Side-chain choices in a minibinder for a YhcH/YjgK/YiaL family protein

A loop leucine, together with a nearby cysteine, forms a small nonpolar patch amid the charged residues of this site. The target is a YhcH/YjgK/YiaL family protein from Coriobacteriia, and the design is a 90-residue minibinder. All structures and binding effects here are computed, and none is measured.

Target sequence: MIKDHISNAARYAGLPEGFQQALAFLQRDDLGSLECGRVDIAEGVFANIASYEPVPQDRKQYEQHFEYADVQFVVEGSEFLIEAPCDPDDYRDQALEGDCALCDDPGSVPSIVHLQAGTFAIVWPGEAHKPGLSDGLFRGTVKKVVVKVRV

Starting binder: GRQFSPASKALYEEFLAALEEEGVDIEALKQVVEALGGRQPANFEPSDVLIFRQVVKEQLGKRNPKYADLSYEEARSIMEAFVEEVRARQ

A model of the two together, with the target as the first chain:
């Protein structure tokens, strides 16, 4: 997992082209005015734009992906994203539809990432995570962009 | 709301009948709706659908094999209708 502010995107110039396309998309001045939905960016690169109120972590389950990495970005508001290692072989076949597996609690101590406006995280395939969690500070609607990058 | 095909409507009506017949407390299903944080059906993610399908399997799948083995598309169709109905009653 990587976490940084979008202003530091140049640090990641060594990542494959799909991540450069993702980070460039996330730097658009009009990002906050884009409608919720899917935006195709390039071959193997697309964004999901959504709005929602973050929820307590006990209302969510850990999920993981196999084909695509996530570049998760908060446009407005703030939320927690938590991550814990899991065995990708335990859940892979449950989620071939939509490139997703649900994970039971891995039982390991999670990493906690605070995503604020302008903050992104890269979640690699096989990293079990819960996005969209209340941080106990922000009340309201998060505007979120998740760019999917095929790896 | 979204208009549903006759097949999608029938699928949802069967689901509601199964819940009533089994006497299922729908609190777990309502918690799935709450976890969406107001997300619209067009923006449901694959994980949202999988969580809904898992809860349906847990609530109905032991006594009704249909709900132990819902396809992704069946689960999504039922979920869209259920979420729309729950939100309309609030």
């Amino acid at each position: 997992m990587i976490k940084d502010h979008i202003s530091n995107a140049a640090r990641y110039a060594g990542l494959p082209e799909g991540f450069q396309q993702a980070l460039a998309f996330l730097q658009r001045d009009d990002l906050g005015s884009l409608e919720c939905g899917r935006v195709d960016i390039a071959e193997g690169v697309f964004a999901n734009i959504a709005s929602y109120e973050p929820v307590p972590q006990d209302r969510k389950q850990y999920e993981q992906h196999f084909e695509y990495a996530d570049v998760q970005f908060v446009v407005e508001g703030s939320e927690f994203l938590i991550e814990a290692p899991c065995d990708p072989d335990d859940y892979r076949d449950q989620a071939l539809e939509g490139d997703c597996a649900l994970c039971d609690d891995p039982g390991s101590v999670p990493s906690i990432v605070h995503l604020q406006a302008g903050t992104f995280a890269i979640v690699w395939p096989g990293e079990a995570h819960k996005p969209g969690l209340s941080d106990g500070l922000f009340r309201g609607t998060v505007k979120k962009v998740v760019v999917k990058v095929r790896v | 709301g979204r208009q549903f095909s006759p097949a999608s409507k029938a699928l949802y009506e069967e689901f509601l009948a199964a819940l009533e017949e089994e006497g299922v407390d729908i609190e777990a299903l309502k918690q799935v709706v709450e976890a969406l944080g107001g997300r619209q059906p067009a923006n449901f993610e694959p994980s949202d659908v999988l969580i809904f399908r898992q809860v349906v399997k847990e609530q109905l799948g032991k006594r009704n094999p249909k709900y132990a083995d819902l396809s992704y598309e069946e689960a999504r169709s039922i979920m869209e209708a259920f979420v729309e109905e729950v939100r309309a009653r609030q």

Each variant is compared with the template, the best binder so far, from which it is made.

1. Q: Binder Ala35, in helix 2, rests against target Arg59. What does methionine in place of Ala35 do? A: Predicted affinity is far lower, and the template stays. No reliable binding arrangement emerges, perhaps because the longer side chain lacks room beside the arginine.

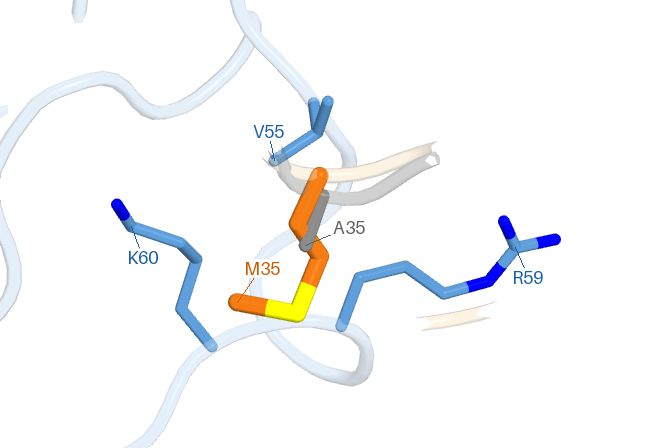
Methionine (orange) in place of Ala35 (gray), overlaid on the template's pose, with target Val55, Arg59 and Lys60 in blue. Dashes in these pictures mark polar contacts in a single prediction; the description keeps to bonds found in a majority of the models.

2. Q: Binder Gln54, in helix 3, grazes target Gln61 and Leu102, while Tyr72, in helix 4, lies against target Glu97. What follows from arginine in place of Gln54 together with leucine in place of Tyr72? A: The pair is computed to be favorable, and this variant becomes the template. Arg54 hydrogen-bonds to Gln61, leans on Leu102 and forms a salt bridge with target Asp104. Leu72 keeps the Glu97 contact and adds a backbone hydrogen bond to it, though binder Pro46 loses contact with target Gly98. A positive charge plausibly suits this acidic loop, but neither substitution can be credited alone.

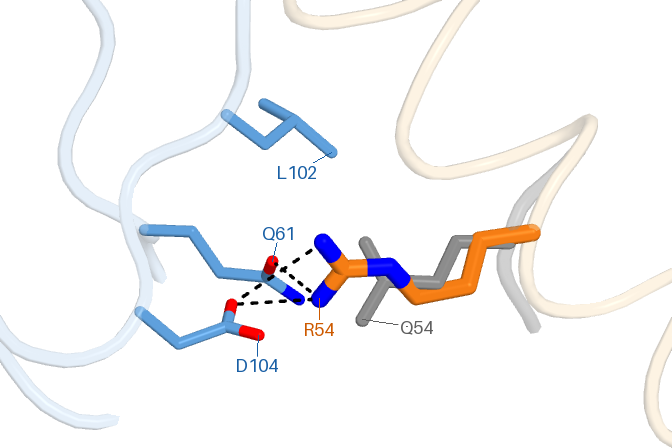
Arginine in place of Gln54, with target Gln61, Leu102 and Asp104.

3. Q: Binder Gly37, in a loop, shares a backbone-to-backbone hydrogen bond with target Glu53. How does serine in place of Gly37 fare? A: It scores far below the template and is dropped. The binder cannot be placed with confidence. That hydrogen bond may require a backbone shape or a close approach that glycine allows more readily.

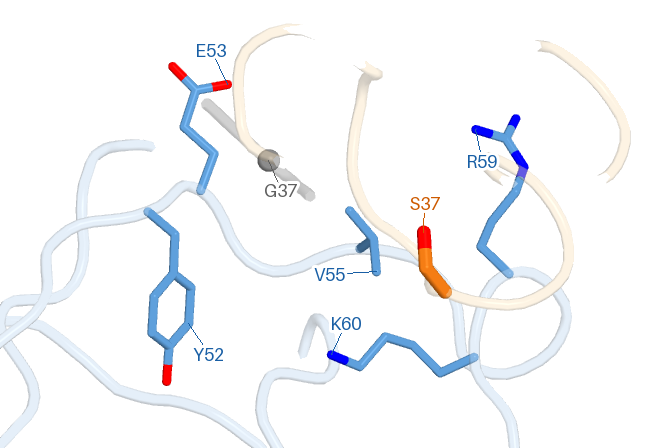
Serine in place of Gly37, overlaid on the template's pose near target Tyr52, Glu53 and Val55.

4. Q: Binder Leu50, in helix 3, covers target Cys100 and Leu102. What happens with arginine in place of Leu50? A: The variant comes out far behind in the prediction and is set aside. It yields no dependable complex, probably because a long, charged side chain fits this nonpolar patch poorly.

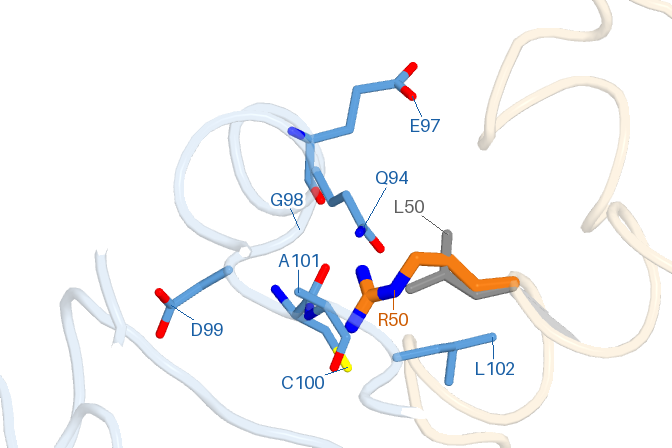
Arginine in place of Leu50, overlaid on the template's pose near target Glu97, Cys100 and Leu102.

5. Q: And valine in place of Leu50, facing the same two target residues? A: Predicted affinity is lower, so leucine stays. Val50 reaches Leu102 but not Cys100. Binder Pro46 also loses Cys100, and binder Asn43 loses its hydrogen bond to the backbone of target Ile49. Valine is nonpolar but seems too short to span the patch.

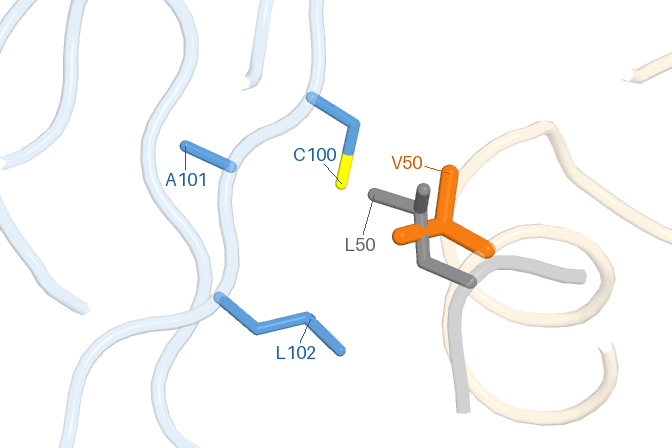
Valine in place of Leu50, with target Cys100, Ala101 and Leu102.

6. Q: Binder Arg54 engages target Gln61, Leu102 and Asp104. What is the effect of valine in place of Arg54? A: It is computed to be strongly unfavorable, and arginine remains. No trustworthy pose is found. Losing the salt bridge is unlikely to be the whole explanation, since the original glutamine also lacks it. Valine's short reach and weaker helix preference may contribute.

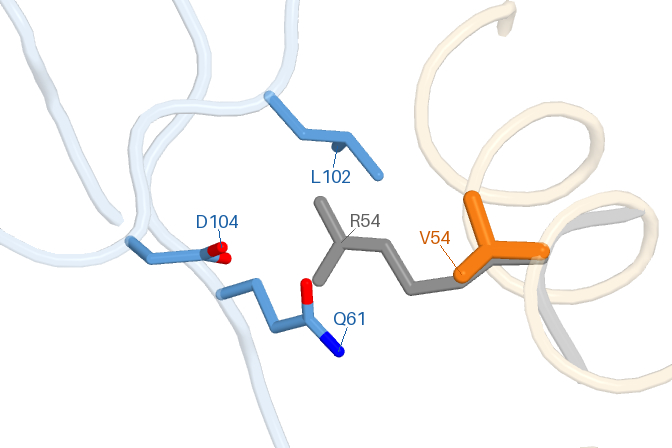
Valine in place of Arg54, overlaid on the template's pose beside target Gln61, Leu102 and Asp104.

7. Q: Binder Gly38, in a loop, only brushes target Ser51. What comes of histidine in place of Gly38? A: The variant is far inferior by the score and is discarded. Its position on the target is uncertain. The ring may crowd the interface, or the loop may need glycine's backbone freedom.

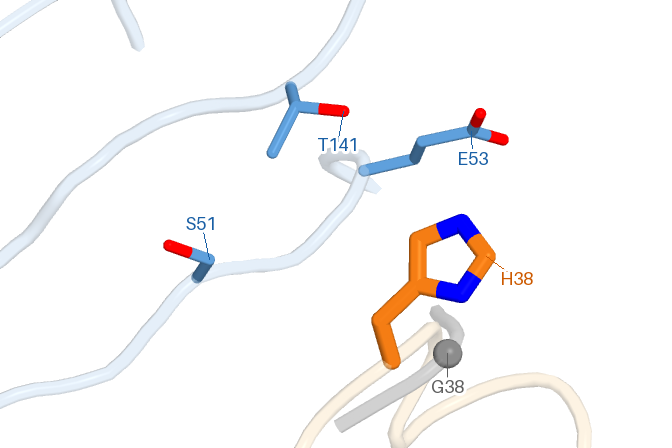
Histidine in place of Gly38, with target Ser51, Glu53 and Thr141.

8. Q: Binder Leu72 rests on target Glu97 and makes a backbone hydrogen bond to it. How does aspartate in place of Leu72 compare? A: It scores below the template, which is kept. Both contacts give way to a close approach of two negative charges. Binder Arg53 also loses its salt bridge with Glu97, although binder Leu50 gains contact with target Ala101. Charge repulsion is the likely cost.

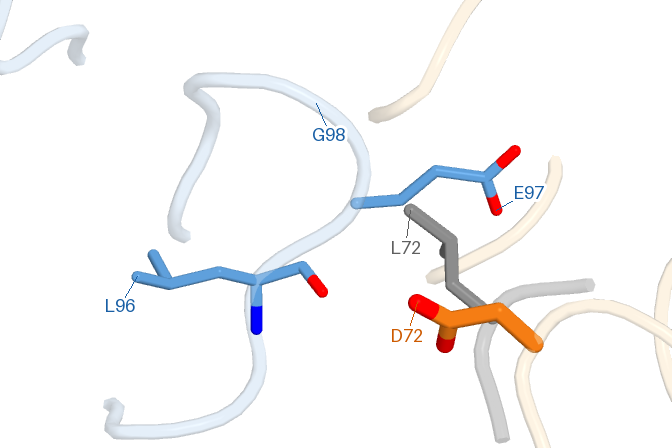
Aspartate in place of Leu72, with target Leu96, Glu97 and Gly98.

9. Q: Binder Ile51, in helix 3, sits against target Gln61 and Leu102. What does valine in place of Ile51 bring? A: Predicted affinity is higher, making this the new template. Val51 keeps both contacts, while binder Arg54 loses its hydrogen bond to Gln61. The contacts do not explain the gain, though the smaller side chain may fit more easily.

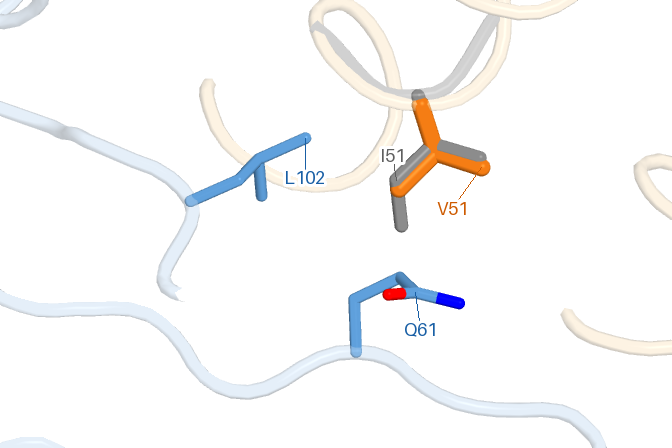
Valine in place of Ile51, with target Gln61 and Leu102.

10. Q: Binder Leu36, in helix 2, has only glancing contact with target Tyr52. What about alanine in place of Leu36? A: It comes out behind in the prediction and is not kept. Ala36 still grazes Tyr52, and binder Glu45 no longer lies close to the like-charged target Glu63. Neither observation explains the decline, so leucine may instead support the binder's own fold.

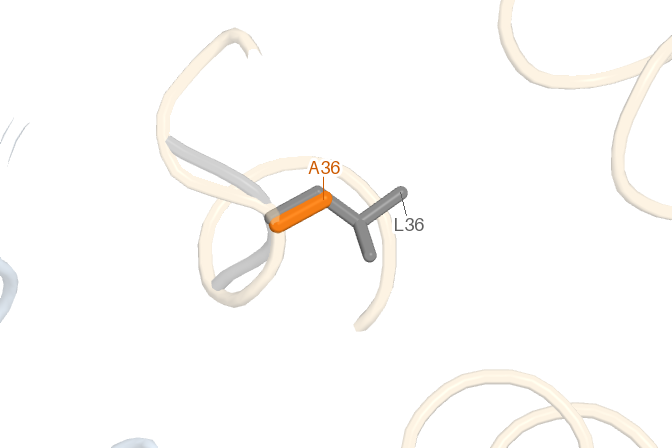
Alanine in place of Leu36, with no target residue near enough to draw.

11. Q: Binder Glu34, in helix 2, forms a salt bridge with target Arg59, and binder Arg39, in a loop, lies against target Tyr52. How do glycine in place of Glu34 and histidine in place of Arg39 fare together? A: Predicted affinity is much lower, and neither is retained. Gly34 loses the bridge and just brushes target Val55, while His39 keeps the Tyr52 contact. Binder Asp48 gains a salt bridge with target Lys60, and binder Arg54 regains its hydrogen bond to target Gln61. The missing Arg59 bridge or a loosened helix could outweigh these gains, but the two substitutions cannot be separated.

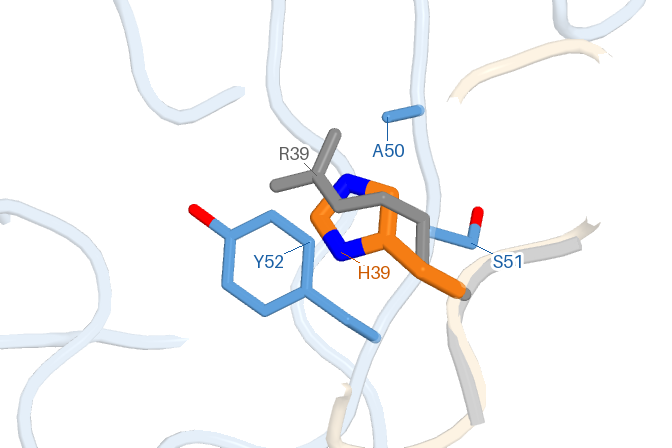
Histidine in place of Arg39, with target Ala50, Ser51 and Tyr52.

12. Q: Binder Ala42, in a loop, has no consistent target contact. What does arginine in place of Ala42 do? A: It scores about level with the template, which stays. Arg42 merely skims target Cys36, apparently too lightly to matter.

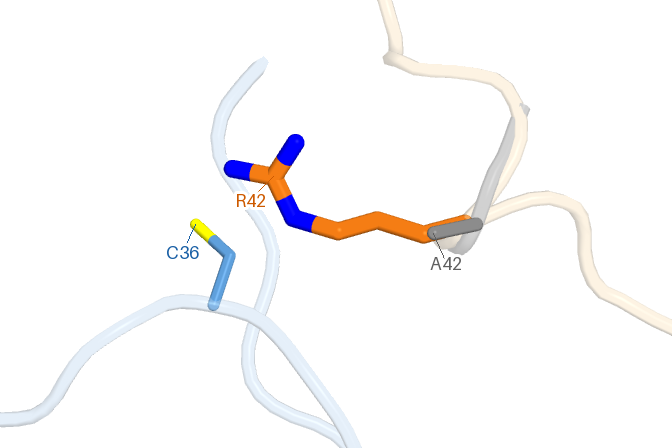
Arginine in place of Ala42, with target Cys36.

13. Q: In binder helix 3, Ser47 touches and hydrogen-bonds to target Glu63, while Arg54 meets target Leu102 and Asp104. What results from methionine in place of Ser47 plus tyrosine in place of Arg54? A: The combination is computed to be highly unfavorable and is dropped. No convincing complex is predicted. Added bulk and the loss of a hydroxyl at 47 and a charge at 54 are plausible causes, with each substitution's share unknown.

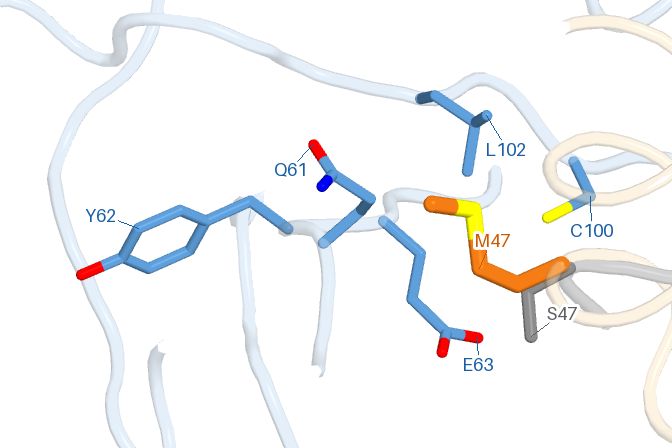
Methionine in place of Ser47, overlaid on the template's pose near target Gln61, Glu63 and Cys100.

14. Q: Binder Gln40, in a loop, makes no lasting contact with the target. How does glutamate in place of Gln40 compare? A: Predicted affinity is essentially unchanged, and the template keeps glutamine. Glu40 finds no steady partner either, so its charge probably faces solvent.

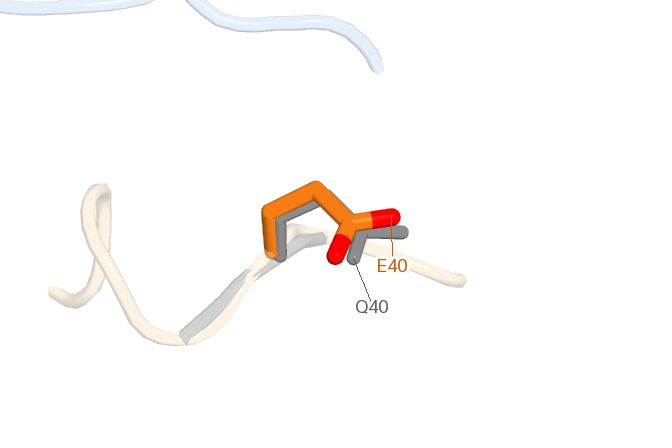
Glutamate in place of Gln40, with no target residue close enough to show.

15. Q: Binder Asn43, in a loop, rests on target Ala50. What happens with serine in place of Asn43? A: The variant is superior by the score and becomes the template. Ser43 keeps the Ala50 contact and adds a backbone hydrogen bond to target Asn48, to which binder Glu45 now also hydrogen-bonds. The smaller residue may let the loop settle against this target strand.

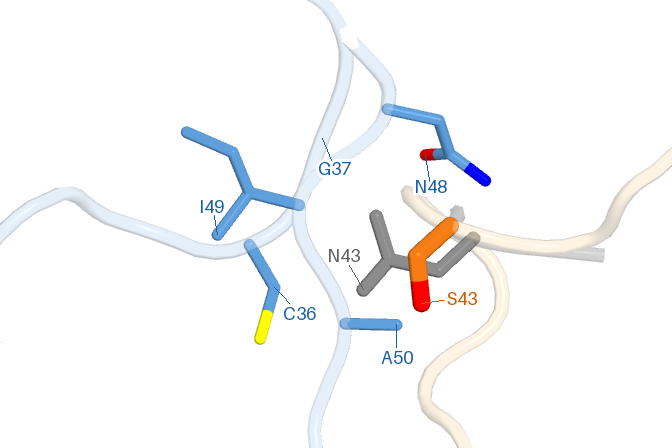
Serine in place of Asn43, with target Asn48, Ile49 and Ala50.

The best design overall carries serine in place of Asn43, valine in place of Ile51, arginine in place of Gln54 and leucine in place of Tyr72. It scores far above the start, and its interface is predicted with confidence.

Final binder: GRQFSPASKALYEEFLAALEEEGVDIEALKQVVEALGGRQPASFEPSDVLVFRRVVKEQLGKRNPKYADLSLEEARSIMEAFVEEVRARQ

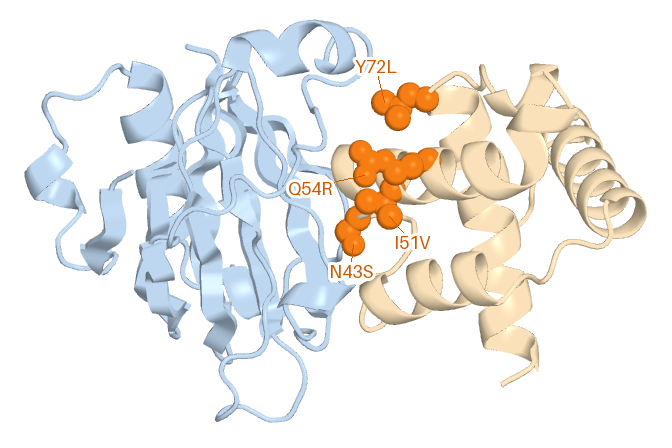
The final complex, with the target pale blue, the binder pale orange and the side chains that differ from the start as orange spheres.

The predictions favor a binder whose helix 3 covers target Cys100 and Leu102 with well-sized nonpolar residues: leucine at 50 and valine at 51, alongside Pro46. Arginine is the favored residue at binder position 54, where it lies on target Leu102, although its earlier salt bridge to Asp104 is not among the final contacts. Around this patch, binder Arg53 and Leu72 meet target Glu97, and binder Ser47 hydrogen-bonds to target Glu63.

In the binder loop, the predictions favor glycine at 37 and 38 and a small serine at 43 beside target Asn48, with Arg39 resting on target Tyr52. Binder positions 40 and 42 tolerate the substitutions tried. The changes to avoid, by these predictions, are added bulk at 35, side chains on the two loop glycines, charge at 50, short side chains at 36, 50 or 54, and an acid at 72 facing target Glu97.